A tryptophan is the only aromatic residue in the site considered here, a mostly helical surface of a tetratricopeptide repeat-containing protein from Reichenbachiella. The binder is a nanobody, and residues are numbered sequentially along each chain, not by an antibody scheme. All structures and effects on binding come from computational prediction, and none has been measured.

The target sequence is: MKNTIKTITFVVAAVLFMNTSSFASGAKEKAVEKAVSVVENGAPDDWMLLAEQADYLIKKNAGIANAKGWIQESLSIKEAPYNLEVMGDYYSKCNLNKQATEYYIKSMDAMKVENANVNTTHIQDKIAALR

The starting nanobody is: DVQLQESGGGLVQAGGSLRLSCAASGSISSFEAVGWWRQAPGKEREFVARILSDGRIQLADSVKGRFTISIDSAENTLALQMNRLKPEDTAVYYCFARDDDIYWGQGTQVTVSS

This is the structural model for those sequences.
């Protein structure tokens, strides 16, 4: 795909796209390497760390398989508003809007258990955006 | 789907040893992490030991020097050798694996009597 262009005589635009794609691909690979290192060097039961690194990769649109495993393990240790929201973000990234909505609602409910007066606008906006 | 099954639990006197095994329906060496957690009555589940895909081993401080974790590739099993057992090691022990999903065994009871 990207590598097949380098051996074919294409115009300057092809070279620019290849270089741009190479930098973008390298940035994603480095993001995954960094997140994997953080998870592997962290405490095995640190649910917050797992969720944070999953969140990081989801936002980078990188290493989605790693993020999936990490957020699931995070939730298996403790369910909290933050990691429930990250699971919603994972499903949203996958275009699984029904599942995303379910987890956003769970996150919002968990927030209200911790503080009945909490502002849930950002979660409600995420749910609305799935339409 | 991956299934995990623990064996080797039982009743042992303090100072004794037990060896737990976890059989996997898929290749145990293919996971990003495999390990053991435990849950004592009325307590939250707690980490015991794991092996990462690069072979690194991590142990909870409470079991360092007493427990050893290993993979038997020939039998496709994860093992936990538990030595110098204490009453506070009494718990249900769960085998755990993670790739892009997570998997739990059903658990095996370990009871350490004084």
């Amino acid at each position: 795909m990207k590598n097949t262009i380098k051996t074919i005589t294409f115009v300057v635009a092809a070279v620019l796209f290849m270089n741009t794609s190479s930098f973008a691909s390298g940035a994603k690979e480095k993001a995954v390497e960094k997140a994997v290192s953080v998870v592997e060097n962290g405490a095995p039961d640190d649910w917050m760390l797992l969720a944070e690194q999953a969140d990081y990769l989801i936002k980078k649109n990188a290493g989605i398989a790693n993020a999936k495993g990490w957020i699931q393990e995070s939730l298996s240790i403790k369910e909290a508003p933050y990691n429930l929201e990250v699971m919603g973000d994972y499903y949203s990234k996958c275009n699984l809007n029904k599942q995303a909505t379910e987890y956003y609602i769970k996150s919002m409910d968990a927030m209200k258990v911790e503080n009945a007066n909490v502002n849930t606008t950002h979660i409600q906006d995420k749910i609305a955006a799935l339409r | 789907d991956v299934q995990l099954q623990e064996s080797g639990g039982g009743l042992v006197q303090a100072g004794g040893s037990l060896r737990l095994s976890c059989a996997a329906s898929g290749s145990i060496s293919s996971f990003e992490a495999v390990g053991w957690w435990r849950q004592a009555p009325g307590k939250e589940r707690e980490f015991v030991a794991r092996i990462l895909s690069d072979g690194r081993i991590q142990l909870a401080d409470s079991v360092k020097g007493r427990f050893t974790i290993s993979i038997d590739s020939a039998e496709n099993t994860l093992a936990l050798q538990m030595n110098r057992l204490k009453p506070e090691d009494t718990a249900v022990y769960y085998c755990f694996a993670r790739d892009d999903d997570i998997y739990w065994g059903q658990g095996t009871q370990v009871t350490v009597s004084s």

The binder's CDR3 lies against the target helix that carries this tryptophan, Trp70, along with Lys68, Gly69, Gln72 and Glu73. CDR2 meets a second patch of the target at Glu40, Asn41 and Pro44, with framework residues adding contacts nearby. Each variant is made from and compared with the template, the best design so far, which is initially the starting nanobody. All replacements are in the binder.

Changing phenylalanine 96 to proline in CDR3 is predicted to be severely damaging. The template's aromatic ring rests against target Glu73, whereas the variant cannot be placed reliably on the target. Proline removes the ring and constrains the backbone, and either effect could be responsible.

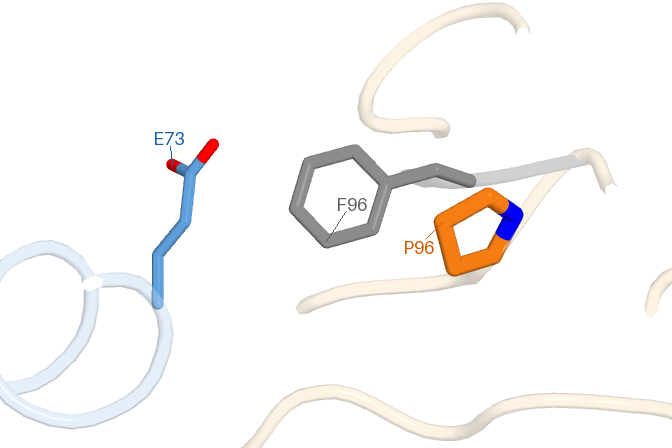
Phenylalanine 96 to proline is overlaid on the template's pose near Glu73, with the old side chain gray, the new one orange and the target blue. Here and below, any dashes link polar atoms that lie close in one sampled model; the description keeps to bonds found in a majority of the models.

Serine 29 to leucine, in CDR1, is also predicted to be highly damaging. Ser29 has no persistent contact with the target, yet the variant lacks a well-defined binding mode. The contacts do not explain this result.

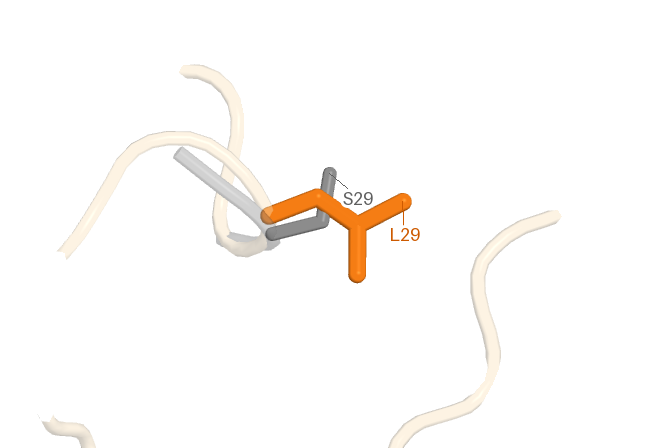
Serine 29 to leucine is overlaid on the template's pose, with no target residue near enough to draw.

In CDR3, isoleucine 102 to lysine is predicted to be strongly damaging. Ile102 sits against target Gln72 and Glu73, and no dependable complex emerges with lysine. Although a positive charge might seem suited to the glutamate, a compact nonpolar group probably fits better against the carbon portions of these side chains.

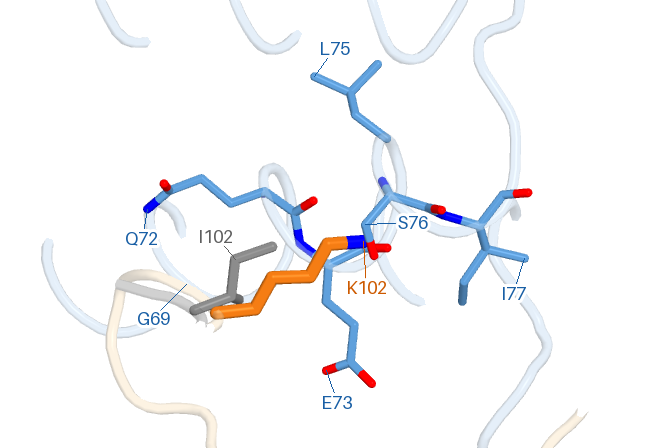
Isoleucine 102 to lysine is shown in the template's pose beside target Gln72, Glu73 and Ser76.

A variant combining serine 29 to leucine, arginine 56 to lysine, glutamine 58 to asparagine and isoleucine 102 to phenylalanine is predicted to be very damaging. In the template's CDR2, Arg56 and Gln58 both hydrogen bond to the backbone of target Glu40, and they contact target Asn41 and Pro44 respectively. Shorter side chains may not reach these partners, but the variant's position is uncertain, and it includes Leu29, which is already unfavorable alone.

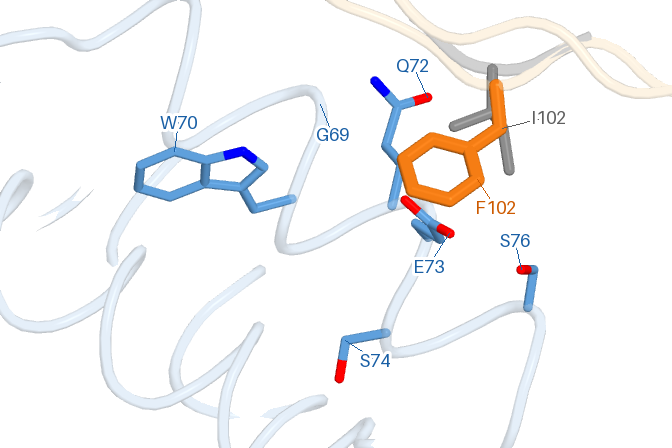
Isoleucine 102 to phenylalanine is overlaid on the template's pose near target Gln72, Glu73 and Ser76.

Aspartate 101 to asparagine, in CDR3, is predicted to be advantageous. Aspartate forms a salt bridge with target Lys68 and a hydrogen bond with target Gln72, while the similarly sized amide hydrogen bonds to both. Keeping both partners while shedding a negative charge may suit a site with several acidic residues. This variant becomes the template.

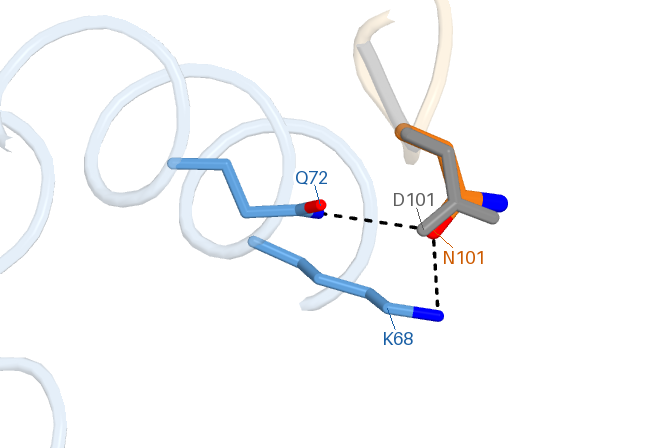
Aspartate 101 to asparagine is shown with target Lys68 and Gln72.

At the neighboring position, aspartate 100 to arginine is predicted to be severely damaging. Asp100 lies against target Ala65, and its backbone hydrogen bonds to target Gly69 and Gln72. The arginine variant has no reliable bound arrangement, perhaps because so long a side chain is hard to accommodate where the loop closely approaches the helix.

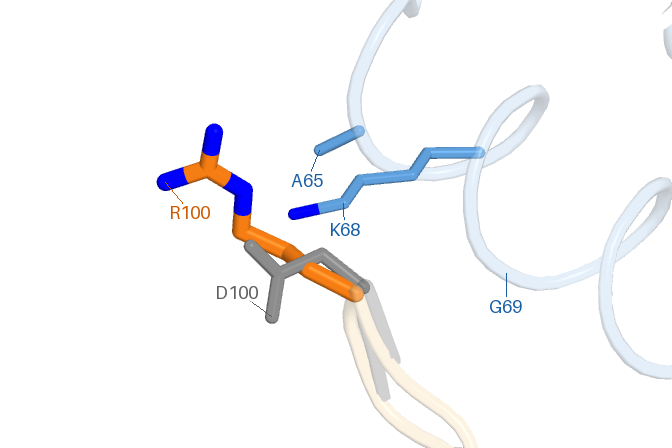
Aspartate 100 to arginine is set in the template's pose beside target Ala65, Lys68 and Gly69.

The CDR2 replacement of arginine 56 to tyrosine is predicted to be highly damaging. In the current template, Arg56 makes a salt bridge with target Glu40 and a hydrogen bond with target Asn41. A rigid, neutral phenol cannot supply that charge pairing, which may be part of why the variant finds no convincing placement.

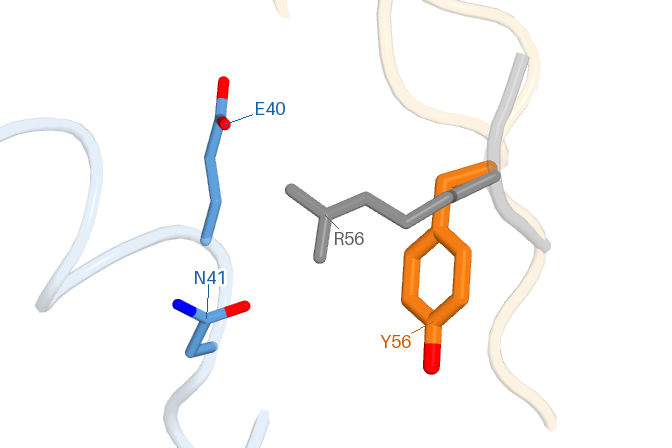
Arginine 56 to tyrosine is overlaid on the template's pose with target Glu40 and Asn41.

Made alone, isoleucine 102 to phenylalanine is predicted to be strongly damaging. The ring keeps the contacts with target Gln72 and Glu73 and extends to Ser76. New hydrogen bonds join the Phe102 backbone to Gln72, and binder Arg45 to the Ser76 backbone. However, binder Phe96 no longer rests on Glu73, and the bonds from binder Gln58 to target Glu40 and from binder Asp100 to Gln72 disappear. The larger residue seems to gain its contacts at the expense of the wider fit.

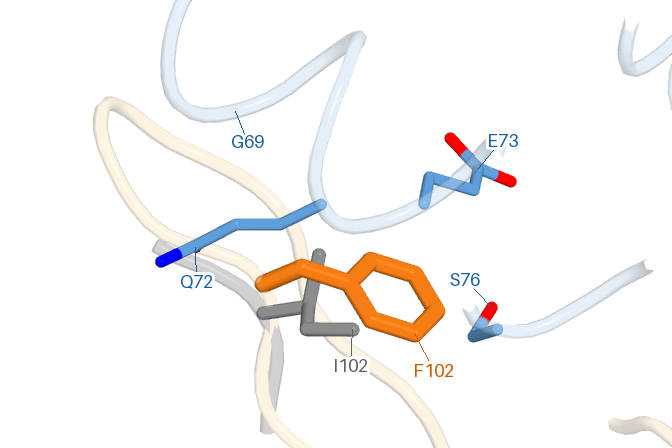
Isoleucine 102 to phenylalanine is shown with target Gly69, Gln72, Glu73 and Ser76.

Isoleucine 102 to arginine is likewise predicted to be very damaging. The packing against target Gln72 and Glu73 gives way to an unresolved binding mode. As with lysine, a nearby glutamate is apparently not enough to make a long cationic side chain suitable here.

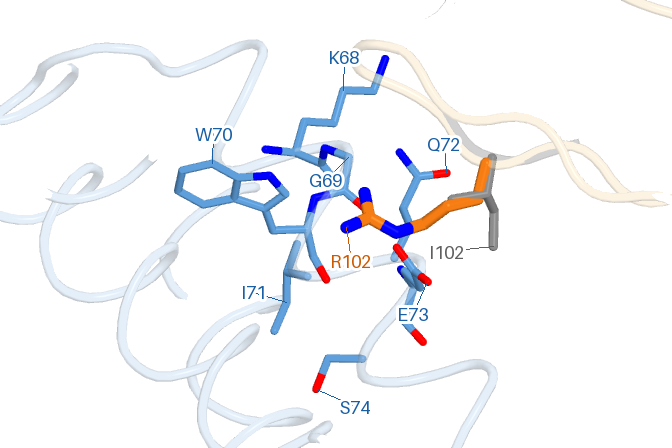
Isoleucine 102 to arginine is placed in the template's pose along target residues Lys68 to Ser74.

The replacement of isoleucine 102 to leucine is predicted to be severely damaging. Leucine still lies against target Gln72 and Glu73, and its backbone gains a hydrogen bond to Gln72. Yet binder Asp100 and Asn101 both lose their bonds to that glutamine, and binder Phe96 loses contact with Glu73. Since leucine and isoleucine are isomers, shape appears to matter beyond hydrophobicity, with branching at the beta carbon possibly helping to position CDR3.

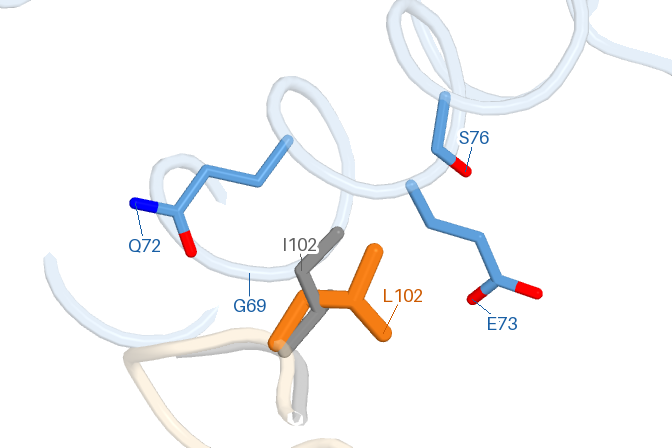
Isoleucine 102 to leucine appears beside target Gly69, Gln72, Glu73 and Ser76.

In CDR2, arginine 50 to phenylalanine is predicted to be highly damaging. Arg50 leans on Pro44 in a target loop, and the variant yields no trustworthy complex. Aromatic rings often pack well against proline, so the result suggests that arginine's flexibility, reach or charge matters here.

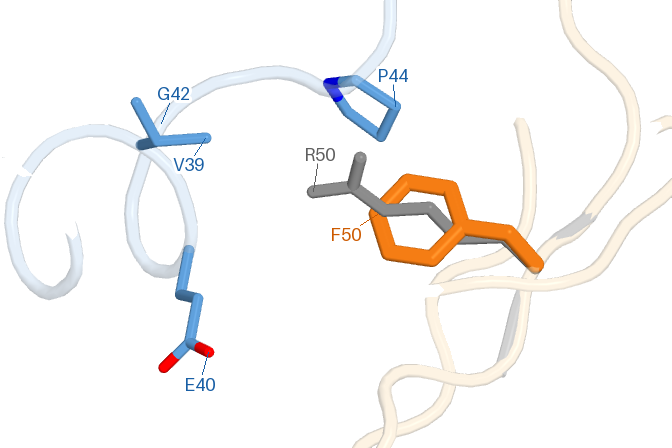
Arginine 50 to phenylalanine is overlaid on the template's pose near target Val39, Glu40, Gly42 and Pro44.

Together, arginine 56 to phenylalanine, arginine 98 to glutamate, aspartate 99 to histidine and aspartate 100 to lysine are predicted to be strongly damaging. In the template's CDR3, Arg98 lies across target Gly69, Trp70 and Glu73 and forms a salt bridge with that glutamate, while Asp99 only grazes target Ala65 and Gly69. Reversing the charge at 98 plausibly creates repulsion, and the contacts of binder Arg56 and Asp100 are also at risk. With four replacements and no dependable structure, the cause cannot be isolated.

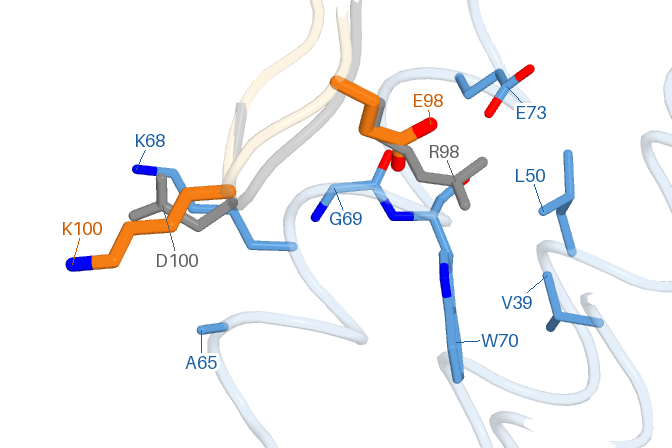
Arginine 98 to glutamate and aspartate 100 to lysine are shown in the template's pose near target Ala65, Lys68, Gly69, Trp70 and Glu73.

Changing aspartate 54 to serine in CDR2 is predicted to be advantageous. Asp54 holds a negative charge close to target Glu40, whereas the small, neutral serine only brushes it. Relief of this repulsion is the likely benefit, even though binder Arg56 loses its salt bridge with Glu40. Ser54 joins Asn101 in the template.

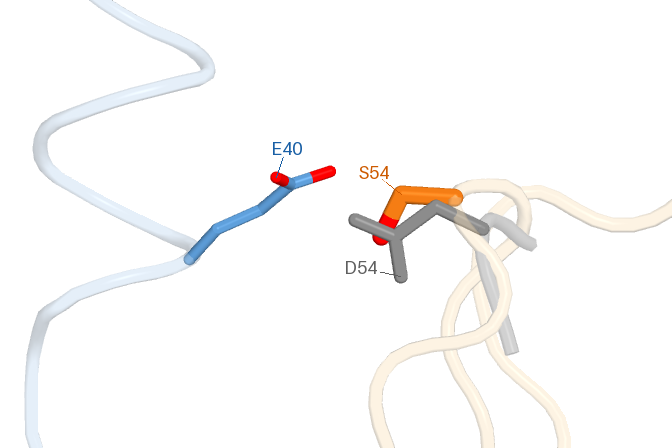
Aspartate 54 to serine is shown next to target Glu40.

On this new template, isoleucine 102 to phenylalanine is again predicted to be very damaging. Phe102 contacts target Gln72, Glu73 and Ser76 and bonds to Gln72 through its backbone, but binder Gln58, Phe96 and Asp100 lose the same interactions as before. The repetition supports the idea that the ring disturbs the surrounding interface.

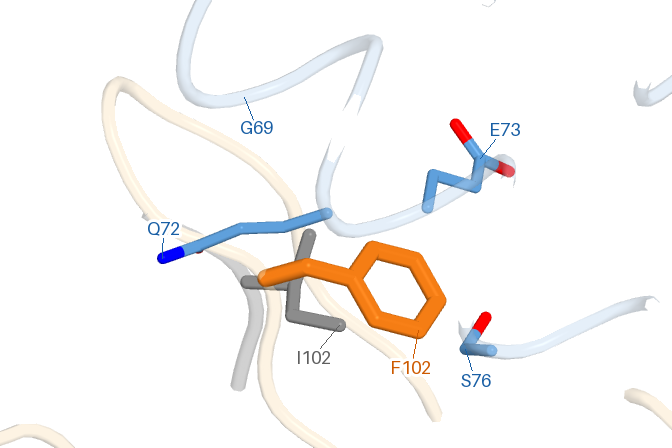
Isoleucine 102 to phenylalanine is drawn among target Gly69, Gln72, Glu73 and Ser76.

The combination of glutamate 32 to aspartate, serine 53 to lysine, glutamine 58 to histidine and aspartate 100 to serine is predicted to be advantageous. In CDR1, the shorter Asp32 gives up a hydrogen bond to target Asn66 and retains only marginal contact. In CDR2, position 53 has no lasting contact before or after, and His58 preserves both the bond to the target's Glu40 backbone and the packing on Pro44. Ser100 keeps the contacts with target Ala65 and Gln72 and recovers the backbone bond to Gly69 seen in an earlier template. A closer fit at position 100 or a less negative binder could explain the gain, but no single replacement can be credited. All four pass into the template.

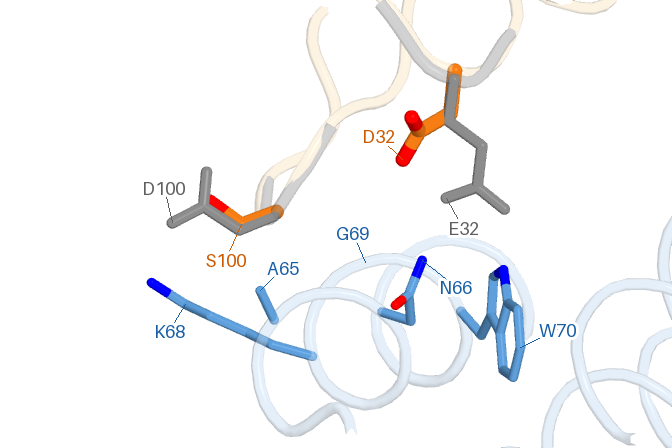
Aspartate 100 to serine and glutamate 32 to aspartate are shown with target Ala65, Asn66, Lys68, Gly69 and Trp70.

Arginine 98 to leucine is predicted to be severely damaging. Arginine offers both a long surface for target Gly69 and Trp70 and a countercharge for target Glu73. Leucine is shorter and uncharged, which probably accounts for the variant's lack of a settled position.

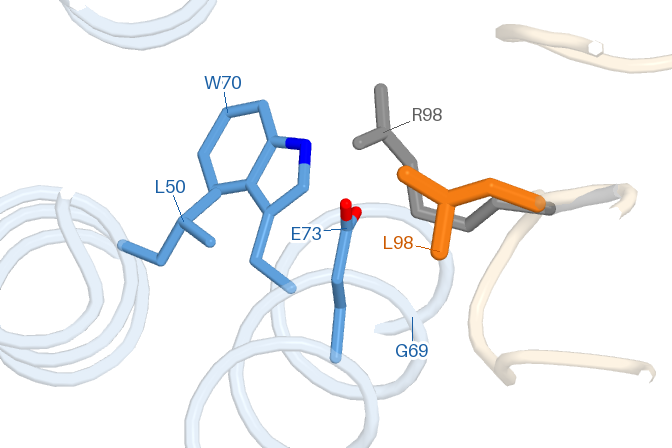
Arginine 98 to leucine is overlaid on the template's pose near target Leu50, Gly69, Trp70 and Glu73.

Introducing arginine 50 to aspartate, arginine 56 to tyrosine, phenylalanine 96 to glycine and arginine 98 to lysine at once is predicted to be highly damaging. The original residues span both target patches, from Glu40, Asn41 and Pro44 to Gly69, Trp70 and Glu73, and no credible complex is obtained without them. Lysine keeps the charge at 98, but its own effect is obscured by an added acid, a lost ring and a tyrosine that was unfavorable alone in an earlier template.

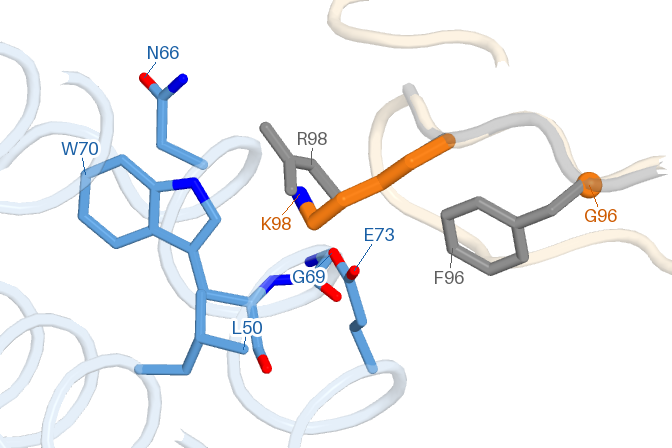
Arginine 98 to lysine and phenylalanine 96 to glycine are set in the template's pose near target Asn66, Gly69, Trp70 and Glu73.

Isoleucine 102 to glutamine is predicted to be strongly damaging. Where isoleucine nestles against target Gln72 and Glu73, glutamine leaves the binding mode undetermined. A neutral polar side chain thus serves no better as a substitute than the others tried, consistent with a need for isoleucine's particular shape.

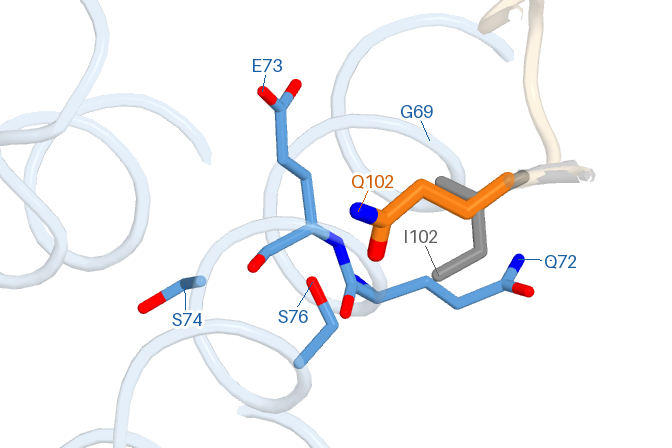
Isoleucine 102 to glutamine is overlaid on the template's pose beside target Gln72, Glu73 and Ser76.

The best design overall carries Asp32, Lys53, Ser54, His58, Ser100 and Asn101. It is predicted to be a large improvement on the starting nanobody, and its interface is modelled with confidence.

Its sequence is: DVQLQESGGGLVQAGGSLRLSCAASGSISSFDAVGWWRQAPGKEREFVARILKSGRIHLADSVKGRFTISIDSAENTLALQMNRLKPEDTAVYYCFARDSNIYWGQGTQVTVSS

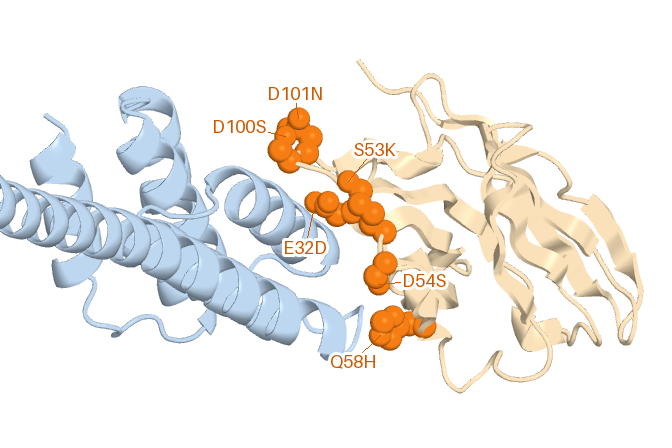
The whole final complex shows the target in pale blue and the binder in pale orange, with side chains that differ from the start as orange spheres.

Against this target, the predictions favor a CDR3 fitted closely to the Trp70 helix. Binder Arg98 covers the tryptophan and pairs with target Glu73, while the ring of Phe96 and the beta-branched Ile102 pack against that same glutamate. Small, neutral polar residues suit binder positions 100 and 101, where serine accompanies backbone bonds to target Gly69 and Gln72, and asparagine bonds to target Lys68. At the second patch, the favored binder has Arg56 bonding to target Glu40 and Asn41, a hydrogen bond donor such as histidine at 58, and Leu52 and an uncharged residue 54 beside Glu40. Binder Arg50 and framework Phe47 cover target Pro44, and framework Trp37 rests on target Asp45 and Ile77, although positions 37, 47 and 52 remain untested.

The predictions disfavor an acid next to target Glu40, aromatic residues at binder positions 50 and 56, leucine at 29 or 98, proline at 96, arginine at 100 and every alternative tried at 102. Each favorable step removes a negative charge from the binder, whereas long positive side chains introduced into CDR3 at 100 or 102 fare badly, so charge appears best adjusted with small neutral residues that leave the packing intact.